# Minibinder variants against the putative L,D-transpeptidase ErfK/SrfK

The binder covers a patch of β-strands and adjoining loops on the putative L,D-transpeptidase ErfK/SrfK from Alphaproteobacteria, a surface that mixes exposed backbone with hydrophobic, polar and charged side chains. All structures and outcomes here are computed predictions, and none has been tested experimentally.

Target sequence: MTFLTRRAAVLTSLAAATLPNLTFAHAYALPDRFLPQLVNTYRTDWVPGSVHVVPDDFFLYFMLEDGMAIRYGVGVGREGLYEAGSFNVARKAEWPRWRPTNAMIRREPEKYARFADGVPGGPGNPLGARALYLYDDDGRDTYLRIHGTNEPRTIGFAVSNGCARLTNDHVSDLYDRVQIGARVHLYPKTASS

Starting minibinder, 63 residues: PDLELLERLAKKYGIKIYVEKPPYLPDGKERYLFTMPLDASPEDVKIVRRIFRELNEVLQRQQ

In silico complex, binder last:
């Protein structure tokens, strides 16, 4: 059984186990819970200005004061492409140029080899409208990105090729708030299914 | 906790209120959680936070 509504003072949320297309012609748009919202995380130890990605919930938290955060819906990398750890934002770009990694080209050359010379920013670019570039503590590019997408149906799923993606509107809001040097914590996925 | 005031603020802002175990909290305990729109007034946010602190104090005593 699914959990119930979130609109009363004490709620659980429930997805109806009923007719799929009659009630919800608009319900296949991005679900409301993935819209940016102000939340209390109860993590007052999470430093203001830092970013926390919790893949099990498909949320990213940009920290404000006193454990408050702006919560964004995210899609995360599929098996093997999401990497837990602590990083910093060393670079930001609007409408970034994109190139697949050499590892991506080796794994799926029929899909990525034609992009080896790079893709300019714009509609065909998988990084979408914005990218935040994650470096390790040694100052090395990890090739992990928090970035945009024009594929909103992938939010809430672990099917992407990047570490974390947001819709273009949502990543643009996050991008304007995140400073160079901000800490980014990518939490491990739990082992069970 | 002032549940009448919470109900008025929930109506004003479309506040979503739920109980769950946040995966980022290692104690495994349930919390009352809420969401508010980004443009909610800071004063109203402080009020909602206070009410939820009180709700969660009650909940924690029962766990």
């Amino acid at each position: 059984m699914t959990f119930l509504t979130r609109r009363a003072a004490v709620l659980t949320s429930l997805a109806a186990a009923t007719l799929p297309n009659l009630t919800f012609a608009h319900a296949y748009a991005l679900p409301d819970r993935f819209l940016p919202q102000l939340v209390n995380t109860y993590r007052t130890d999470w430093v203001p200005g830092s970013v926390h990605v919790v893949p099990d919930d498909f949320f990213l938290y940009f920290m404000l004061e006193d454990g408050m955060a702006i919560r964004y819906g995210v899609g995360v990398g599929r098996e093997g492409l999401y990497e837990a750890g602590s990083f910093n934002v060393a670079r930001k770009a609007e409408w970034p140029r994109w190139r697949p990694t050499n590892a991506m080209i080796r794994r799926e050359p029929e899909k990525y080899a034609r992009f080896a010379d790079g893709v300019p920013g714009g509609p065909g670019n998988p990084l979408g409208a914005r990218a935040l570039y994650l470096y390790d503590d040694d100052g090395r590019d990890t090739y992990l990105r928090i970035h945009g997408t024009n594929e909103p149906r992938t939010i809430g799923f672990a099917v992407s090729n990047g570490c974390a993606r947001l819709t273009n509107d949502h990543v643009s809001d996050l991008y304007d708030r995140v400073q160079i040097g901000a800490r980014v914590h990518l939490y491990p996925k739990t082992a069970s299914s | 906790p002032d549940l009448e005031l919470l109900e008025r603020l929930a109506k004003k802002y479309g506040i979503k209120i739920y109980v769950e175990k946040p995966p980022y909290l290692p104690d495994g305990k349930e919390r009352y959680l809420f969401t508010m729109p980004l443009d909610a007034s800071p004063e109203d946010v402080k009020i909602v936070r206070r009410i939820f602190r009180e709700l969660n104090e009650v909940l924690q005593r029962q766990q």

In the starting model, the binder's second strand runs along target residues Gln37 to Tyr42. The loop before that strand lies against target Arg43, Trp46 and Val54, while the binder's second helix reaches target Tyr42, Asp66 and Met68. Each variant is made from the best design so far, called the incumbent, and compared with it. Swaps always refer to binder positions.

## 1. L38Y

Once L38Y is introduced, predicted binding stays about the same. Binder Leu38, in the loop after the second strand, rests against target Pro36, Gln37, Leu38 and Ile70. Tyrosine meets the same residues in a shifted pose, so this largely nonpolar patch seems to accept a ring without rewarding it. The starting design remains the incumbent.

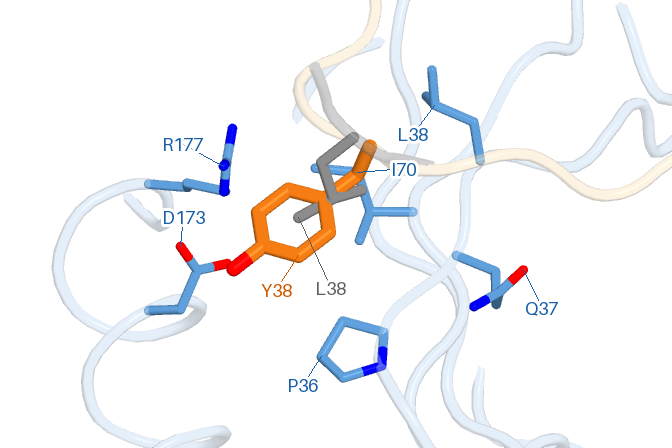
L38Y beside target Pro36, Gln37, Leu38 and Ile70, with the old side chain gray, the new one orange and target residues blue. In every panel, a dashed line is a polar contact in that particular model; the text follows the consensus of the predictions, so the two can differ.

## 2. F34S

The outcome of F34S is a more stable predicted complex. Phe34, on the binder's second strand, lies against target Asn40, whereas serine only grazes target Leu38 and Val39. The pose shifts, and the contacts alone do not explain the gain. This variant becomes the incumbent.

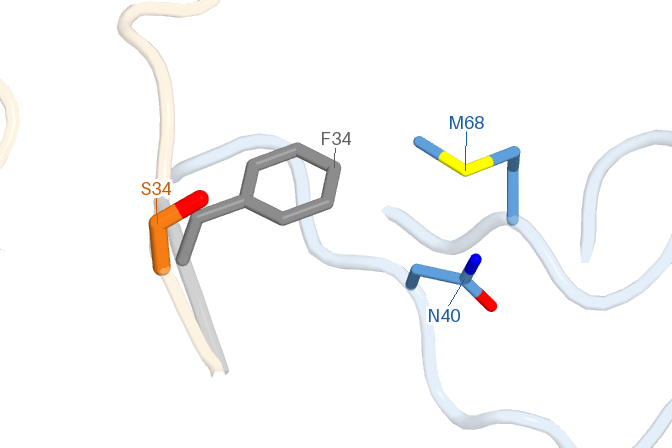
F34S with target Asn40 and Met68.

## 3. L25W

Taken alone, L25W is expected to make binding far weaker than the incumbent's. Leu25, in the binder loop before the second strand, touches target Tyr42 and Arg43. Tryptophan keeps these partners and adds packing and a hydrogen bond at target Thr41. However, the binder moves: its Pro23 leaves target Val54, and its Tyr24 loses a hydrogen bond to the target Thr41 backbone. The bulky indole may gain its contacts at its neighbors' expense, and it is not kept.

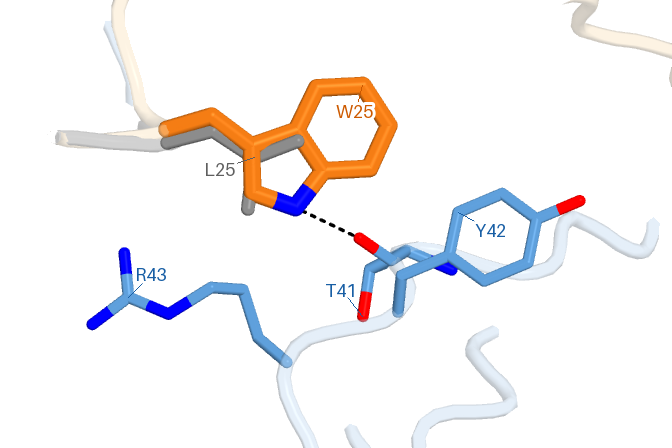
L25W near target Thr41, Tyr42 and Arg43, with the old binder laid onto the new pose.

## 4. Y18W/L33R/S34F

With Y18W/L33R/S34F, predicted binding improves over the incumbent. On the binder's first strand, Tyr18 only brushes target Arg71, while Trp18 settles against target Val39. On the second strand, Leu33 leans on target Tyr42, while Arg33 lies against target Asn40 and hydrogen-bonds to its backbone. The restored Phe34 contacts target Asn40 and Met68, and the backbones of binder Tyr32 and Phe34 both bond to that asparagine.

In the shifted pose, binder Arg49 gains a salt bridge to target Asp66, although binder Pro23 and Tyr24 give up some packing. A closer fit around target Asn40 plausibly helps, but no single swap can take the credit. All three are carried forward.

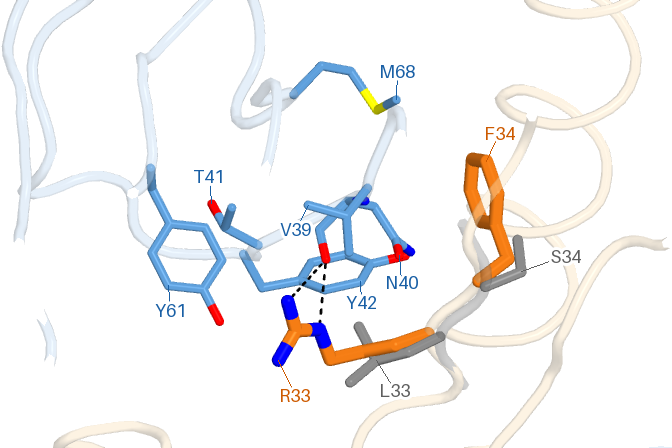
L33R and S34F near target Val39, Asn40, Tyr42 and Met68, with the old binder laid onto the new pose.

## 5. I17R/Y24K/R33K

Carrying I17R/Y24K/R33K, the design is predicted to be a far weaker binder than the incumbent. Position 17, on the binder's first strand, has no stable contact with the target either way. Binder Tyr24 packs against and hydrogen-bonds to target Thr41 and Arg43, but Lys24 holds on to nothing. Lys33 lacks arginine's bond to the target Asn40 backbone. Either loss could matter, and this variant cannot separate them. The incumbent stays.

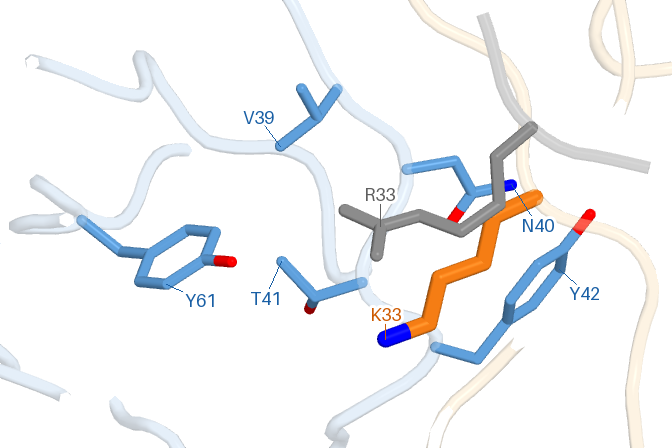
R33K with target Val39, Asn40, Thr41, Tyr42 and Tyr61.

## 6. L3F

L3F, compared with the incumbent, is predicted to enhance affinity. Leu3, in the binder's first helix, only skims the target's Phe3, and the new phenylalanine makes no lasting contact with the target, so the benefit is probably indirect. As the pose shifts, binder Pro23 gains target Val54, and binder Tyr24 gains target Trp46 and Val54. Binder Leu25, Arg33 and Val45 lose some packing. Better seating of the loop may outweigh those losses, and L3F is carried forward.

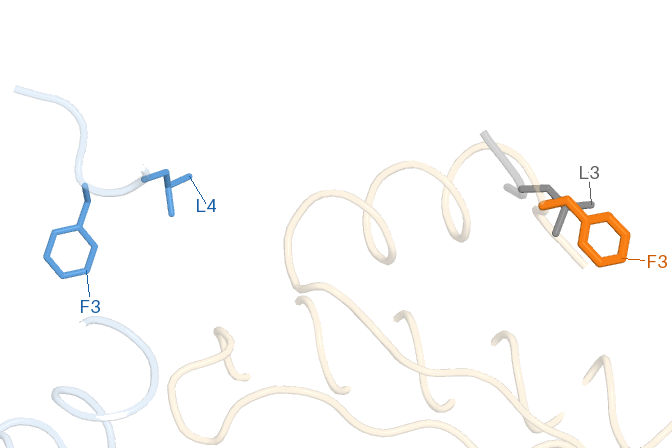
L3F with target Phe3 and Leu4.

## 7. Y24E/L25W/T35M

Once Y24E/L25W/T35M is introduced, the predicted interaction weakens sharply. In the incumbent, Tyr24 nestles among target Thr41, Arg43, Trp46, Val54 and Tyr61. Binder Leu25 touches target Arg43, and binder Thr35, on the second strand, hydrogen-bonds to target Gln37. The variant cannot be placed reliably, so its contacts are unknown. A charge in place of the ring, a bulkier loop and the missing threonine hydroxyl are all possible causes. None of the swaps is kept.

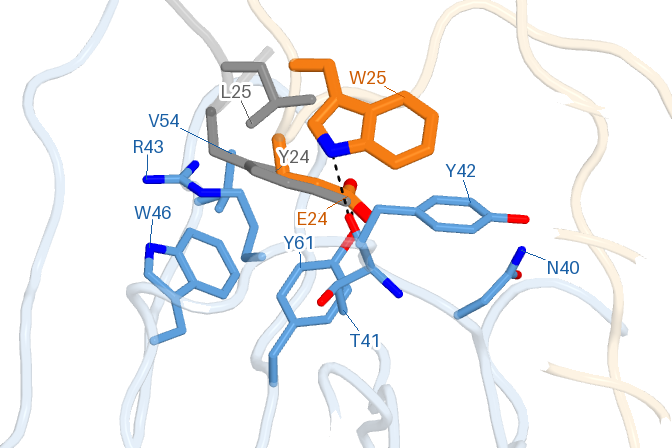
Y24E and L25W with target Thr41, Arg43, Trp46, Val54 and Tyr61.

## 8. R31Y/F34S/T35S

The outcome of R31Y/F34S/T35S is a much less stable predicted complex. All three swaps lie on the binder's second strand. Tyr31 touches target Tyr42 as arginine does, and Ser35 keeps the hydrogen bond to target Gln37 but loses target Val39. Ser34 gives up target Met68 and the backbone bond to target Asn40, and binder Tyr32 loses its own bond to that residue.

F34S is favorable in variant 2, so either its effect depends on the surrounding sequence or the other swaps drive this loss. The incumbent is unchanged.

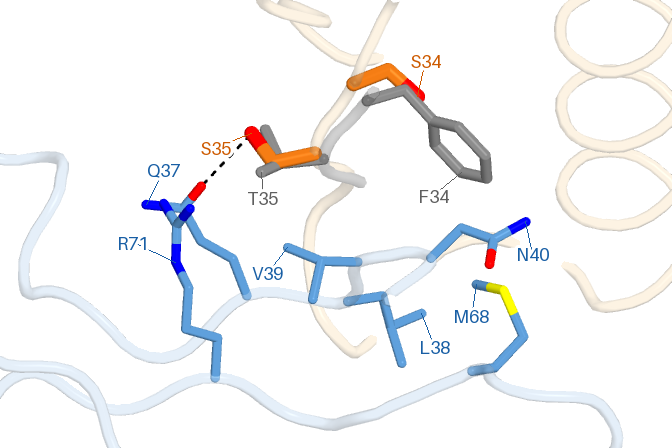
T35S and F34S with target Gln37, Leu38, Val39, Asn40 and Met68.

## 9. L25V

Taken alone, L25V is expected to give far looser binding than the incumbent. Binder Leu25 rests on target Arg43, while the valine variant has no dependable placement from which to read contacts. Valine is shorter and branches next to the backbone, which may reduce its reach or reshape the loop. Since tryptophan also fares badly, the position seems sensitive to size and shape. Leu25 stays.

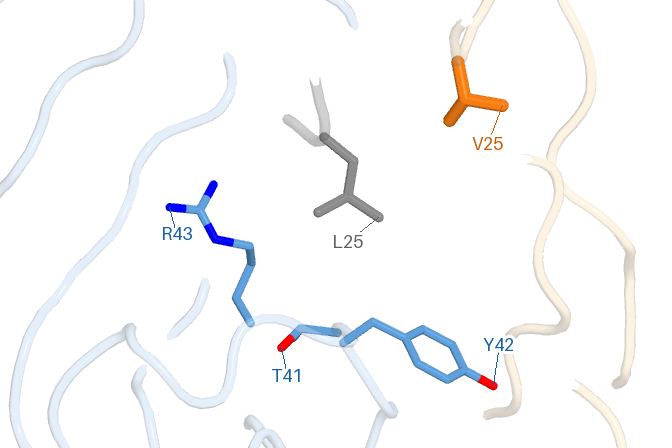
L25V near target Thr41, Tyr42 and Arg43, with the variant laid onto the earlier design's pose.

## 10. Y24L

With Y24L, predicted binding deteriorates relative to the incumbent. Leucine keeps the backbone hydrogen bond to target Arg43 but trades all of tyrosine's packing partners for target Tyr187. It also has no hydroxyl to offer, and the bond to the target Thr41 backbone disappears. New contacts from binder Pro22 to target Tyr42 and from binder Pro23 to target Tyr61 apparently do not compensate. The swap is dropped.

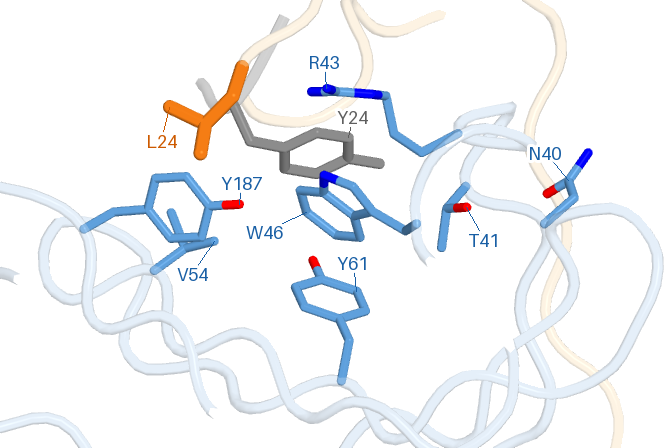
Y24L with target Thr41, Arg43, Trp46, Val54, Tyr61 and Tyr187.

## 11. Y24Q

Carrying Y24Q, the design is modelled as a much weaker binder than the incumbent. Gln24 retains the backbone bond to target Arg43 and touches target Trp46 and Tyr187, but loses target Thr41, Val54 and Tyr61. Binder Asn56 also stops packing against target Tyr42. A flexible amide can form hydrogen bonds, yet it seems a poor substitute for a broad ring on this partly hydrophobic surface. Tyr24 stays.

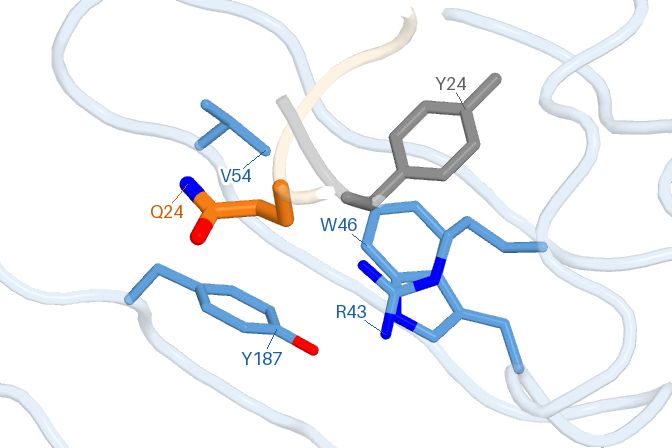
Y24Q near target Arg43, Trp46, Val54 and Tyr187, with the old binder laid onto the new pose.

## 12. Y24I

Y24I, compared with the incumbent, is predicted to reduce affinity greatly. Isoleucine still reaches target Thr41, Trp46 and Val54 and keeps the backbone bond to target Arg43. It loses the hydrogen bond to target Thr41 and the packing against target Arg43 and Tyr61. Hydrophobicity alone thus appears insufficient here, although the contacts do not explain why isoleucine fares worse than leucine. The incumbent stands.

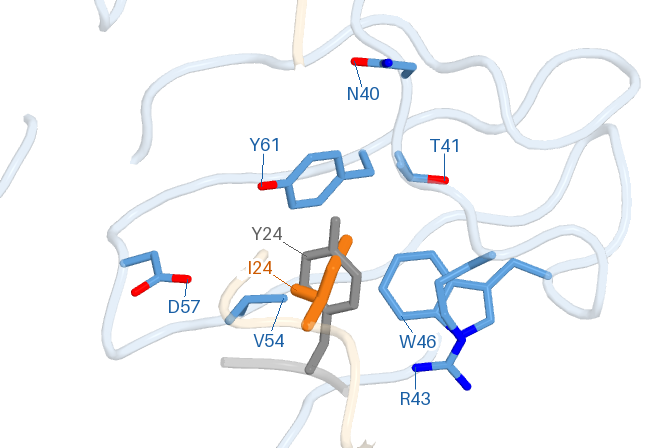
Y24I with target Thr41, Arg43, Trp46, Val54 and Tyr61.

## 13. L38Y/R49E/N56S

Once L38Y/R49E/N56S is introduced, the computed interaction becomes far weaker. In a shifted pose, binder Tyr38 keeps most of leucine's partners but loses target Leu38. On the binder's second helix, Ser56 preserves asparagine's contacts with target Tyr42, while Glu49 still touches target Met68 but loses the salt bridge to target Asp66. Placing a negative charge near that aspartate is a plausible cause, though this variant does not isolate it. All three swaps are discarded.

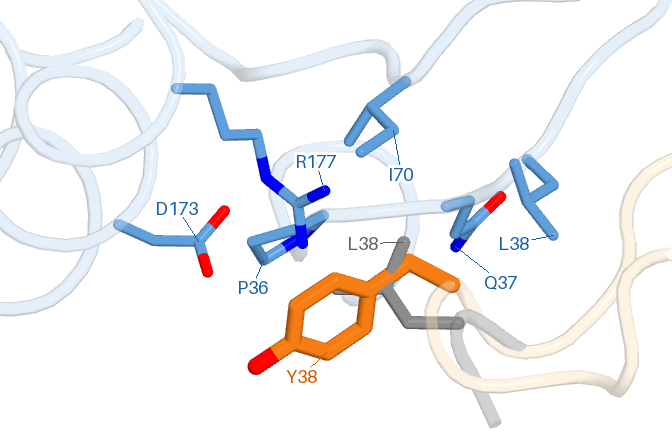
L38Y with target Pro36, Gln37, Leu38 and Ile70.

## 14. R49Y

The outcome of R49Y is a strongly destabilized predicted complex. Tyrosine still lies against target Asp66 and Met68, but a hydrogen bond to the aspartate's backbone replaces the salt bridge. The binder gains contacts at target Asn40 and Tyr42 while its loop loses target Trp46 and Val54. Both the missing charge and the looser loop may contribute. Arg49 stays.

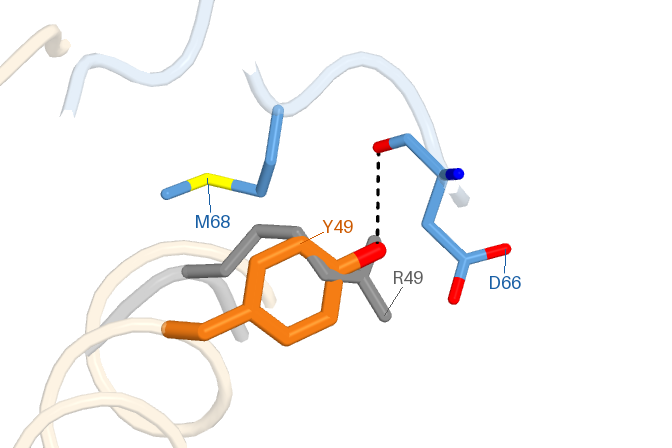
R49Y with target Asp66 and Met68.

## 15. R33K

Taken alone, R33K is expected to leave binding far weaker than the incumbent's. Binder Arg33 hydrogen-bonds to the target Asn40 backbone, despite lying near the like charge of target Arg71. Lysine touches target Asn40 and Tyr42 without making that bond, and binder Tyr24 loses its hold on target Thr41 and its packing against target Arg43. Because the charge is unchanged, arginine's reach and hydrogen-bonding geometry probably make the difference. The swap is not kept.

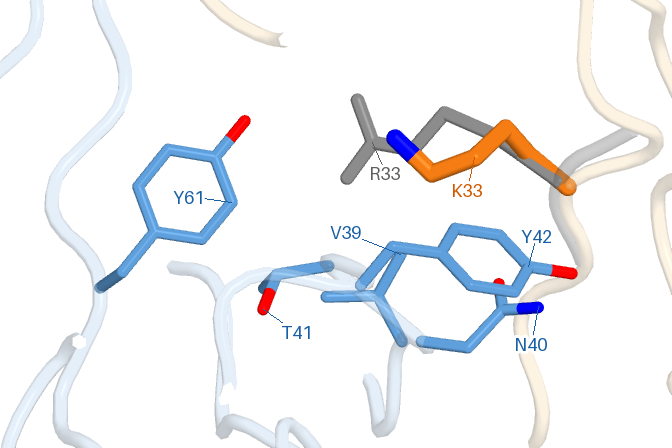
R33K beside target Val39, Asn40, Thr41, Tyr42 and Tyr61.

## 16. F34V

With F34V, predicted binding falls far below the incumbent's. Valine loses target Met68 and only brushes target Leu38, Val39 and Asn40. The backbone bonds from binder positions 32 and 34 to target Asn40 disappear, as in variant 8. The ring may steady the strand in this pose, though the gain from serine in variant 2 suggests that it is not needed in every setting. Phe34 stays.

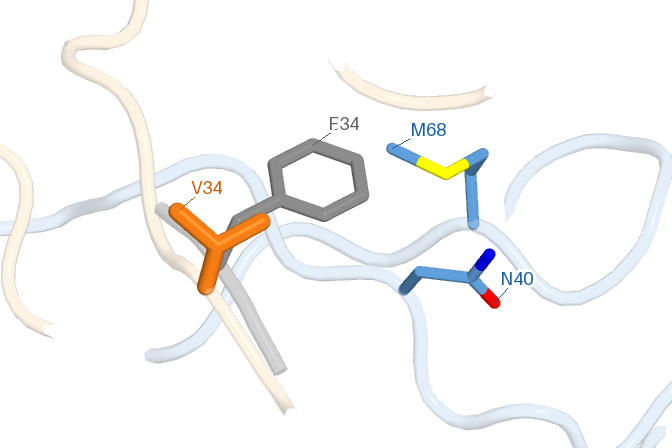
F34V with target Asn40 and Met68.

## 17. R49L

Carrying R49L, the design is predicted to be a weaker binder than the incumbent. Leucine maintains contact with target Met68 but loses target Asp66, and binder Tyr32 and Phe34 lose their backbone bonds to target Asn40. Arginine probably suits this site because its long chain can rest on the methionine while its charged tip pairs with the aspartate. The incumbent is retained.

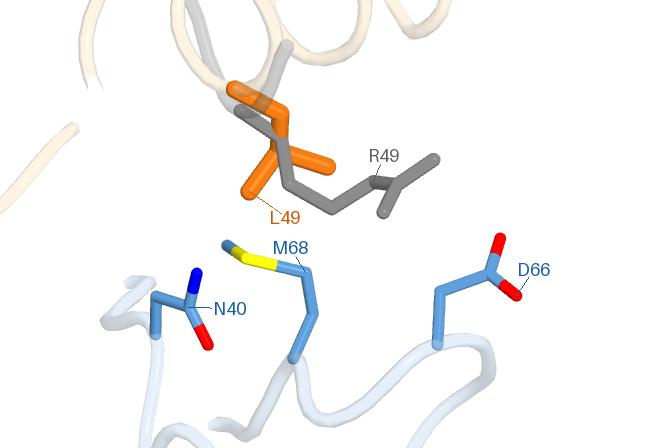
R49L with target Asn40, Asp66 and Met68.

## The best design and what the target favors

The best design overall is variant 6, which differs from the start by L3F/Y18W/L33R. It is predicted to bind far better than the starting design, and its interface is modelled with confidence.

Final sequence: PDFELLERLAKKYGIKIWVEKPPYLPDGKERYRFTMPLDASPEDVKIVRRIFRELNEVLQRQQ

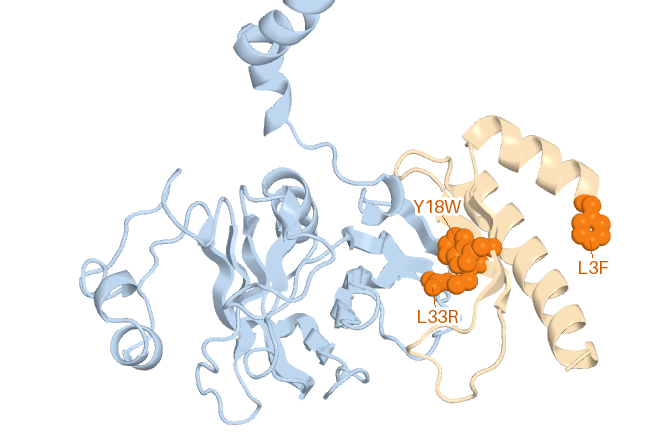
The whole final complex, with the target pale blue, the binder pale orange and the side chains changed by L3F/Y18W/L33R as orange spheres.

The predictions favor a binder strand whose backbone hydrogen-bonds to target Leu38, Asn40 and Tyr42. Along it, they favor arginine at 33 to reach the target Asn40 backbone and, in the final pose, phenylalanine at 34 against target Met68. Binder Thr35 bonds to target Gln37, though it is never varied alone.

In the binder's loop, the preference is for tyrosine at 24, combining a ring against target Trp46, Val54 and Tyr61 with a hydrogen bond to target Thr41, and for leucine at 25 against target Arg43. On the second helix, arginine at 49 complements target Asp66 and Met68. Binder Phe3 appears to help indirectly, Trp18 has no separately established role, and position 38 accepts leucine or tyrosine in the starting design.

The predictions argue against aliphatic or nonaromatic polar residues at binder position 24, tryptophan or valine at 25, lysine at 33, small side chains at 34 in the final pose, and loss of the positive charge at 49. Even conservative swaps deserve a check across the whole interface, since many unfavorable ones also disturb contacts made by other residues.